Engineer: The target is a DUF4404 family protein from Myxococcota, possibly one domain of it: MPTRRVRELAEELARELERDGALDAETRDALAELRGEVESALEEDAPASPPSARAHGFVERFERDHPELTALVQRLADALQAAGL

The starting nanobody, numbered sequentially, is: QVQLQESGGGLVQAGGSLRLSCAASGSNFRSFWMGWYRQAPGKEREQVAGINSRGSTNYADSVKGRFTISRDNDTVYLQMNSLKPEDTAVYYCAALVLSLGRPLHLGLYWGQGTQVTVSS

Here is the predicted structure of the unmutated complex.
């Protein structure tokens, strides 16, 4: 099933967002927005509501401080493309 | 860098039609939700139509039944039929984009706007 990998990575992203004190607020907001867009892509009949517009960007040092999250985001983008989403 | 470029605006008589296009371009990015906003002189910018990456759509009540949003990868279109003078505005393309460059960025990107003028 082409969406299984997307679901697995989205669940992993959700777990990372639940961890206390791991992320600054701007990064947390960006990842939460990404998670929301992925969940909408997986759901039939999901409304096409505009984004919150609070997603700004990852903190410049995020990729150095959180290399595993960076890799997760990149794998999620790849999985979305493979699933045609 | 990701850029959005609108096209298709212009002057049209009431009752006429226009088709707007907006293409997101750049390297190493993915677009999610895409949509159109408009801003008339002296008014706040308002959402007109949106489409998510799966193809589900949303419309402002003022344009339902007259406007149709559609999408082909990173290009979004707005077919505007039965145009009214009240539709006169600058139309802006917007897209939620994940840029996979350094640094990673997820944000709402905007085009420069295209003028639509509907004469009576």

Analyst: All structures and binding outcomes here are computational predictions, and none has been measured.

Engineer: What does S53K in CDR2 do?

Analyst: The calculation favors it, making it the current lead. Serine only grazes target A41 and L85, while lysine rests against both, so the extra reach probably helps.

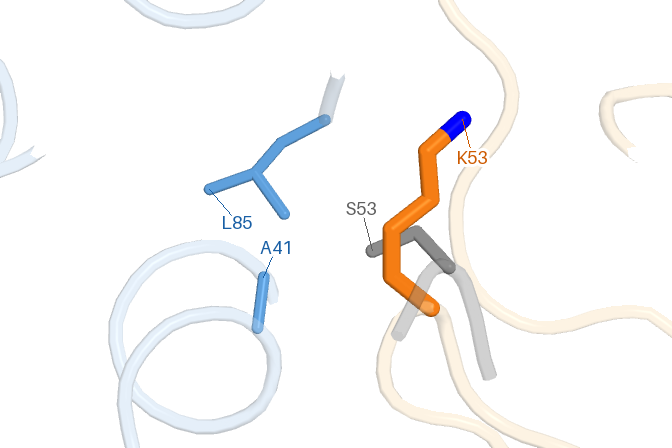
S53K beside target A41 and L85, with the old side chain gray, the new one orange and target residues blue. Each close-up shows one of several predicted models, with close polar atoms joined by dashes; some don't hold up in repeat predictions, and the text doesn't count them.

Engineer: And P103T in CDR3?

Analyst: It is disfavored. Proline lightly touches target E60 and E63, and threonine brushes only E63. Binder L96, L104 and L106 each lose a contact, suggesting that the loop shifts without proline's rigidity.

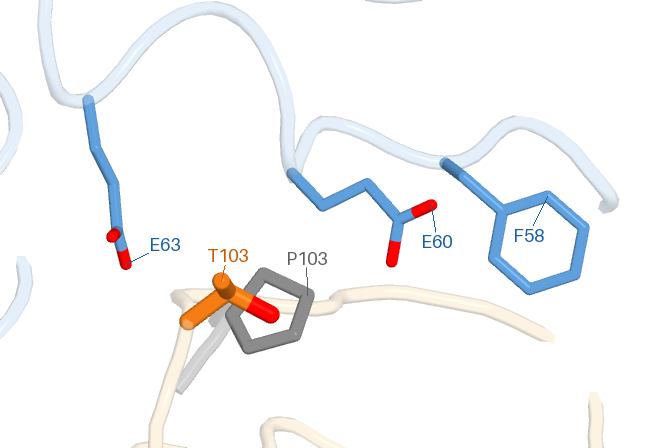
P103T with target F58, E60 and E63.

Engineer: What about W33I/S56L, in CDR1 and CDR2?

Analyst: That pair is strongly disfavored, with no reliable binding pose predicted. Binder W33 lay along the target's A48 to P51 loop and hydrogen-bonded to its backbone, while binder S56 bonded to target A46's backbone. Neither replacement side chain can hydrogen-bond, but their effects cannot be separated.

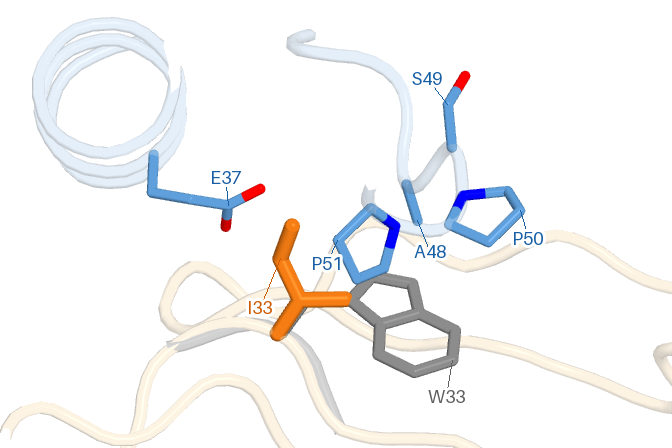
W33I laid onto the earlier design's pose, with target E37 and A48 to P51.

Engineer: How does L96Y in CDR3 fare?

Analyst: The calculation is essentially indifferent, so the lead stands. Tyrosine keeps leucine's contacts with target E37 and P51 and adds a hydrogen bond to E33, without a clear benefit.

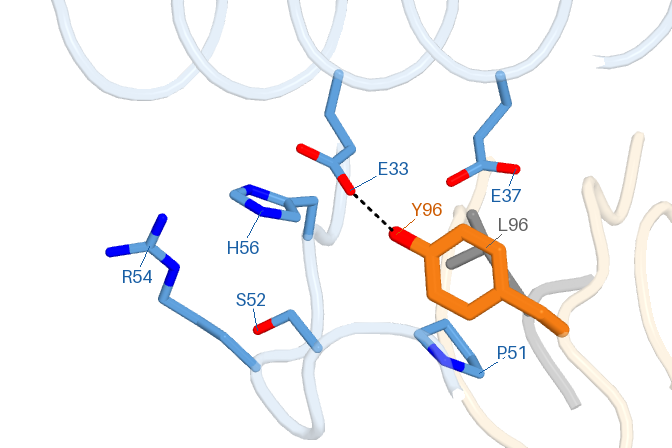
L96Y with target E33, E37 and P51.

Engineer: What happens with L104V, in the same loop?

Analyst: This mutation is disfavored. Valine retains contact with target F58 and the backbone bond to E63, but trades packing against E63 and V73 for Q74. The shorter branch probably fills this spot less well.

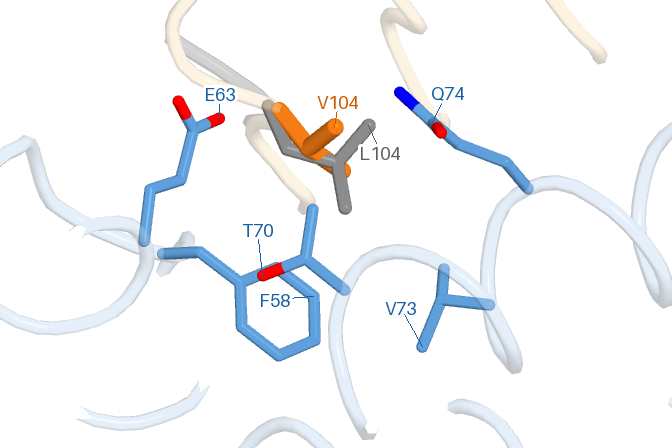
L104V with target F58, E63, V73 and Q74.

Engineer: Suppose N52R/L96Y combines changes in CDR2 and CDR3.

Analyst: The combination is favored and becomes the lead. Asparagine touched target A48 and bonded to A46's backbone. Arginine lies against both, bonds to P47's backbone and forms a salt bridge with E37. Binder Y96 again bonds to target E33. Since L96Y alone changed little, arginine probably drives the gain, perhaps with tyrosine's help.

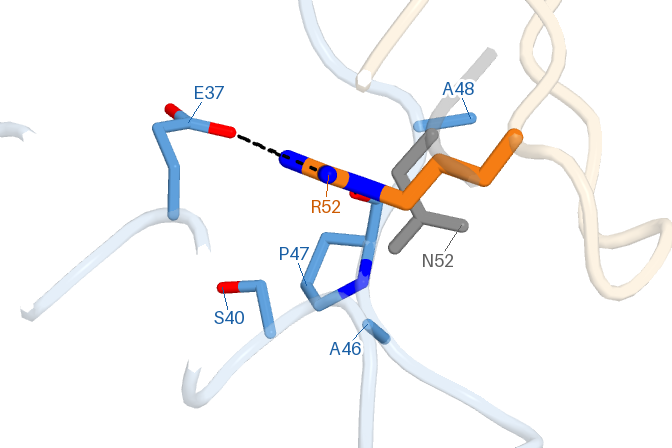
N52R with target E37, A46, P47 and A48.

Engineer: What does R54Y in CDR2 give?

Analyst: The calculation strongly disfavors it. Arginine hydrogen-bonded to target L42's backbone and touched E44 and L85, whereas tyrosine keeps only L85. A flexible, positive side chain seems better suited to this acidic stretch.

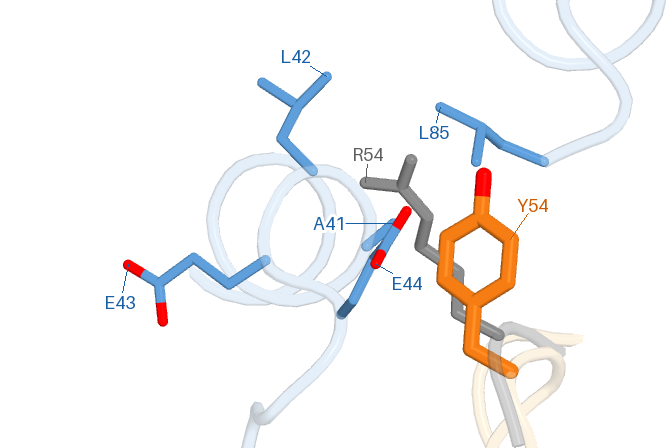
R54Y with target L42, E44 and L85.

Engineer: And nearby R52H?

Analyst: It is disfavored by a wide margin. Histidine touches target S40, A41 and A46, but the E37 salt bridge and the bond to P47 disappear. Being shorter and mostly uncharged, it probably cannot take over arginine's role.

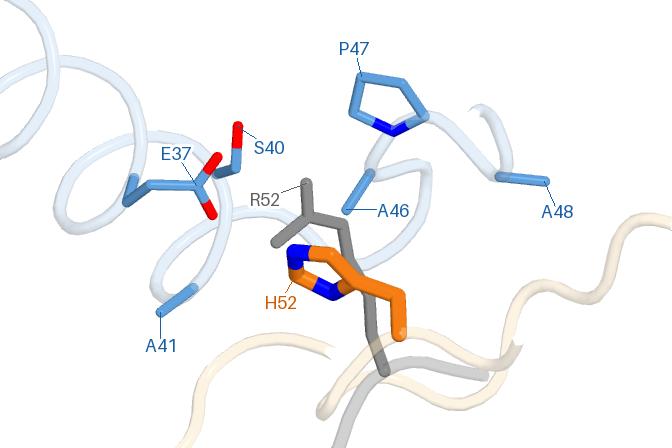
R52H with target E37, S40, A41, A46 and P47.

Engineer: How about R30N in CDR1?

Analyst: It is neither favored nor disfavored, and R30 stays. Arginine rests on target A77 and Q81, while asparagine contacts A77 and L80 and bonds to A77's backbone. Positive charge appears unnecessary here.

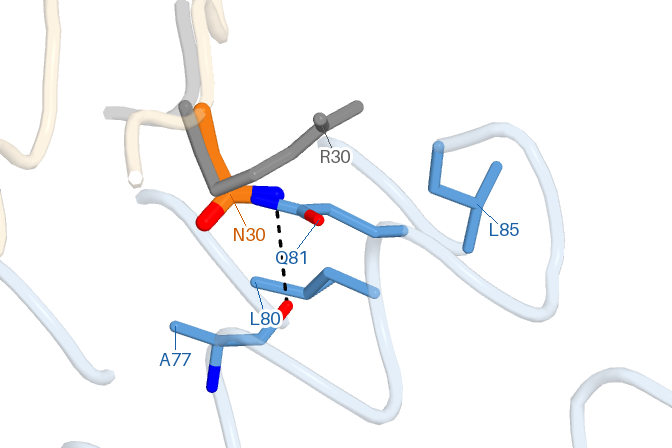
R30N with target A77, L80 and Q81.

Engineer: What comes of L106K in CDR3?

Analyst: The candidate is heavily disfavored, and its placement on the target becomes uncertain. Leucine nestled against target E33 and L34, with a backbone bond to H56. Despite the nearby glutamate, a charge may be costly against L34's hydrophobic surface.

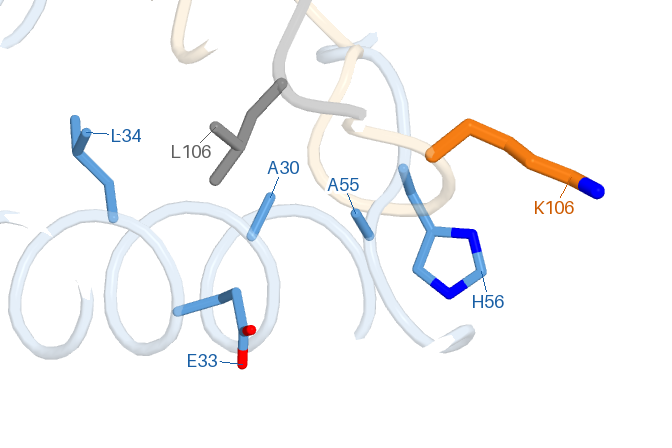
L106K laid onto the earlier design's pose, with target E33, L34 and H56.

Engineer: And Y96A?

Analyst: The calculation disfavors it sharply and yields no dependable pose. Tyrosine covered target E37 and P51 and bonded to E33. Since leucine served about as well earlier, the missing bulk probably matters more than the missing hydroxyl.

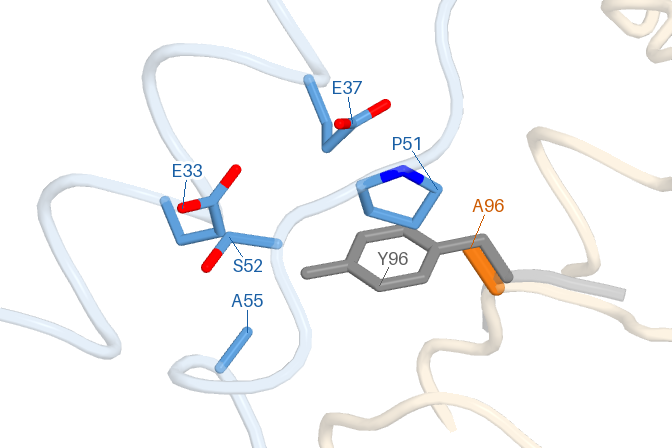
Y96A with target E33, E37 and P51.

Engineer: What does P103T do on the current lead?

Analyst: Here it is favored and carried forward. Proline only skimmed target F58 and E63, while threonine settles against F58 and E60. Binder N28 gains a hydrogen bond to target Q74, and binder Y96 one to A55's backbone, although binder R102 loses its salt bridge with target E63. This mutation was disfavored before N52R/L96Y, so its value apparently depends on how the other residues seat the loop.

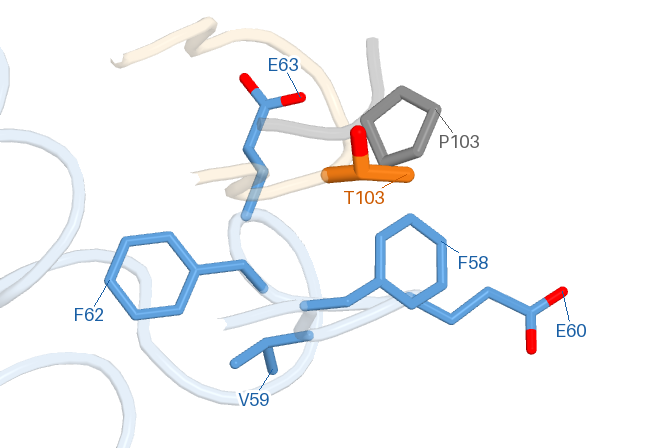
P103T with target F58, E60 and E63.

Engineer: What about N58D/L100T, in CDR2 and CDR3?

Analyst: Together they are disfavored. Aspartate keeps asparagine's contacts with target A48 and S49, but brings negative charge toward an acidic protein. Threonine keeps target Q74 and gains A77, yet loses leucine's hydrophobic contacts with F62 and V73. Either mutation could be responsible.

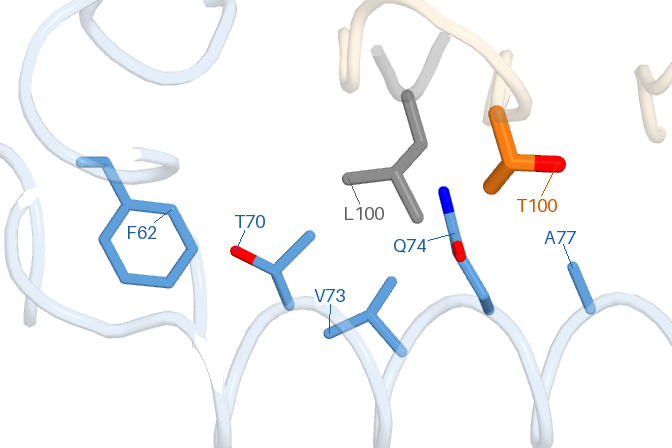
L100T with target F62, V73, Q74 and A77.

Engineer: And Y96F/T103V, both in CDR3?

Analyst: The calculation disfavors this pair. Both remove a hydroxyl. Phenylalanine still touches target E37 and P51 but loses the packing and hydrogen bond at A55, while valine keeps threonine's partners, F58 and E60. The A55 loss is a plausible cause, though neither mutation is isolated.

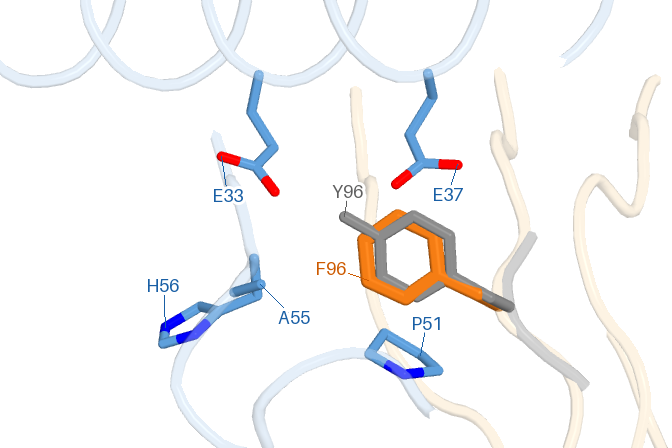
Y96F with target E37, P51 and A55.

Engineer: How does L106A compare?

Analyst: It is disfavored, though a pose is still predicted. Alanine preserves the backbone bond to target G57 but loses leucine's packing against E33 and L34. Taken with L106K, this suggests the site wants a sizeable nonpolar side chain.

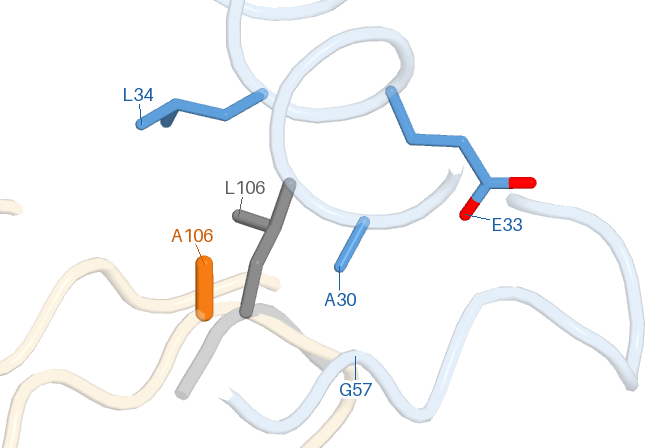
L106A with target E33, L34 and G57.

Engineer: What about L108T, further along CDR3?

Analyst: That candidate is disfavored too. Leucine leans on target P51, whereas threonine just grazes S52, and binder Y96 loses its hold on target A55. The smaller, polar residue probably covers the proline poorly.

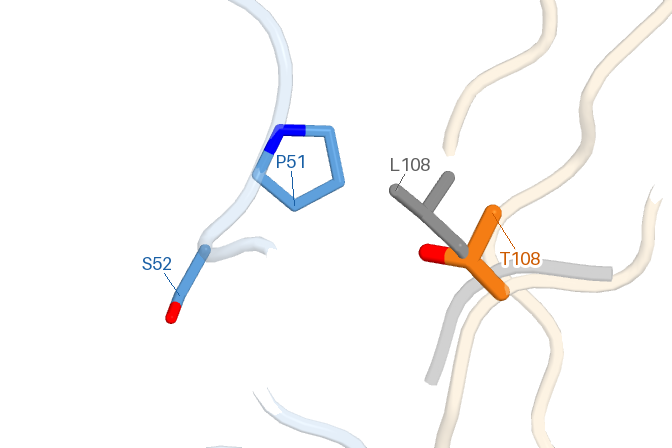
L108T with target P51 and S52.

Engineer: Which design is best overall?

Analyst: The lead carrying N52R/S53K/L96Y/P103T, which the calculation strongly favors over the start, with a confidently predicted interface: QVQLQESGGGLVQAGGSLRLSCAASGSNFRSFWMGWYRQAPGKEREQVAGIRKRGSTNYADSVKGRFTISRDNDTVYLQMNSLKPEDTAVYYCAAYVLSLGRTLHLGLYWGQGTQVTVSS

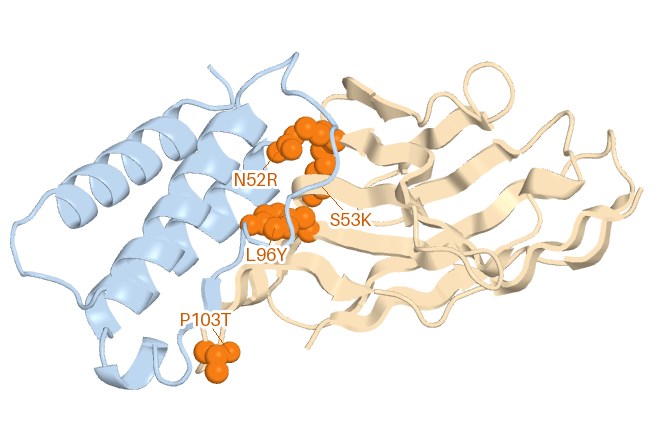
The final complex, with the target pale blue, the binder pale orange and side chains that differ from the start as orange spheres.

Engineer: So what does this target want from a binder?

Analyst: In CDR2, the predictions favor long, positive side chains: R52 paired with target E37, K53 against target L85, and R54 beside target L42 and E44. In CDR3, they favor bulk at 96, against target E37 and P51, and leucines at 104, 106 and 108, covering target V73, L34 and P51 respectively. Threonine at 103 is favored only in the later design, and position 30 accepts arginine or asparagine.

Binder F32 spans the target's helices throughout but is never varied. W33, S56, N58 and L100 also look worth keeping, though they are changed only in pairs. The predictions argue against histidine at 52, tyrosine at 54, lysine at 106, and shrinking the large CDR3 side chains that lie against the target.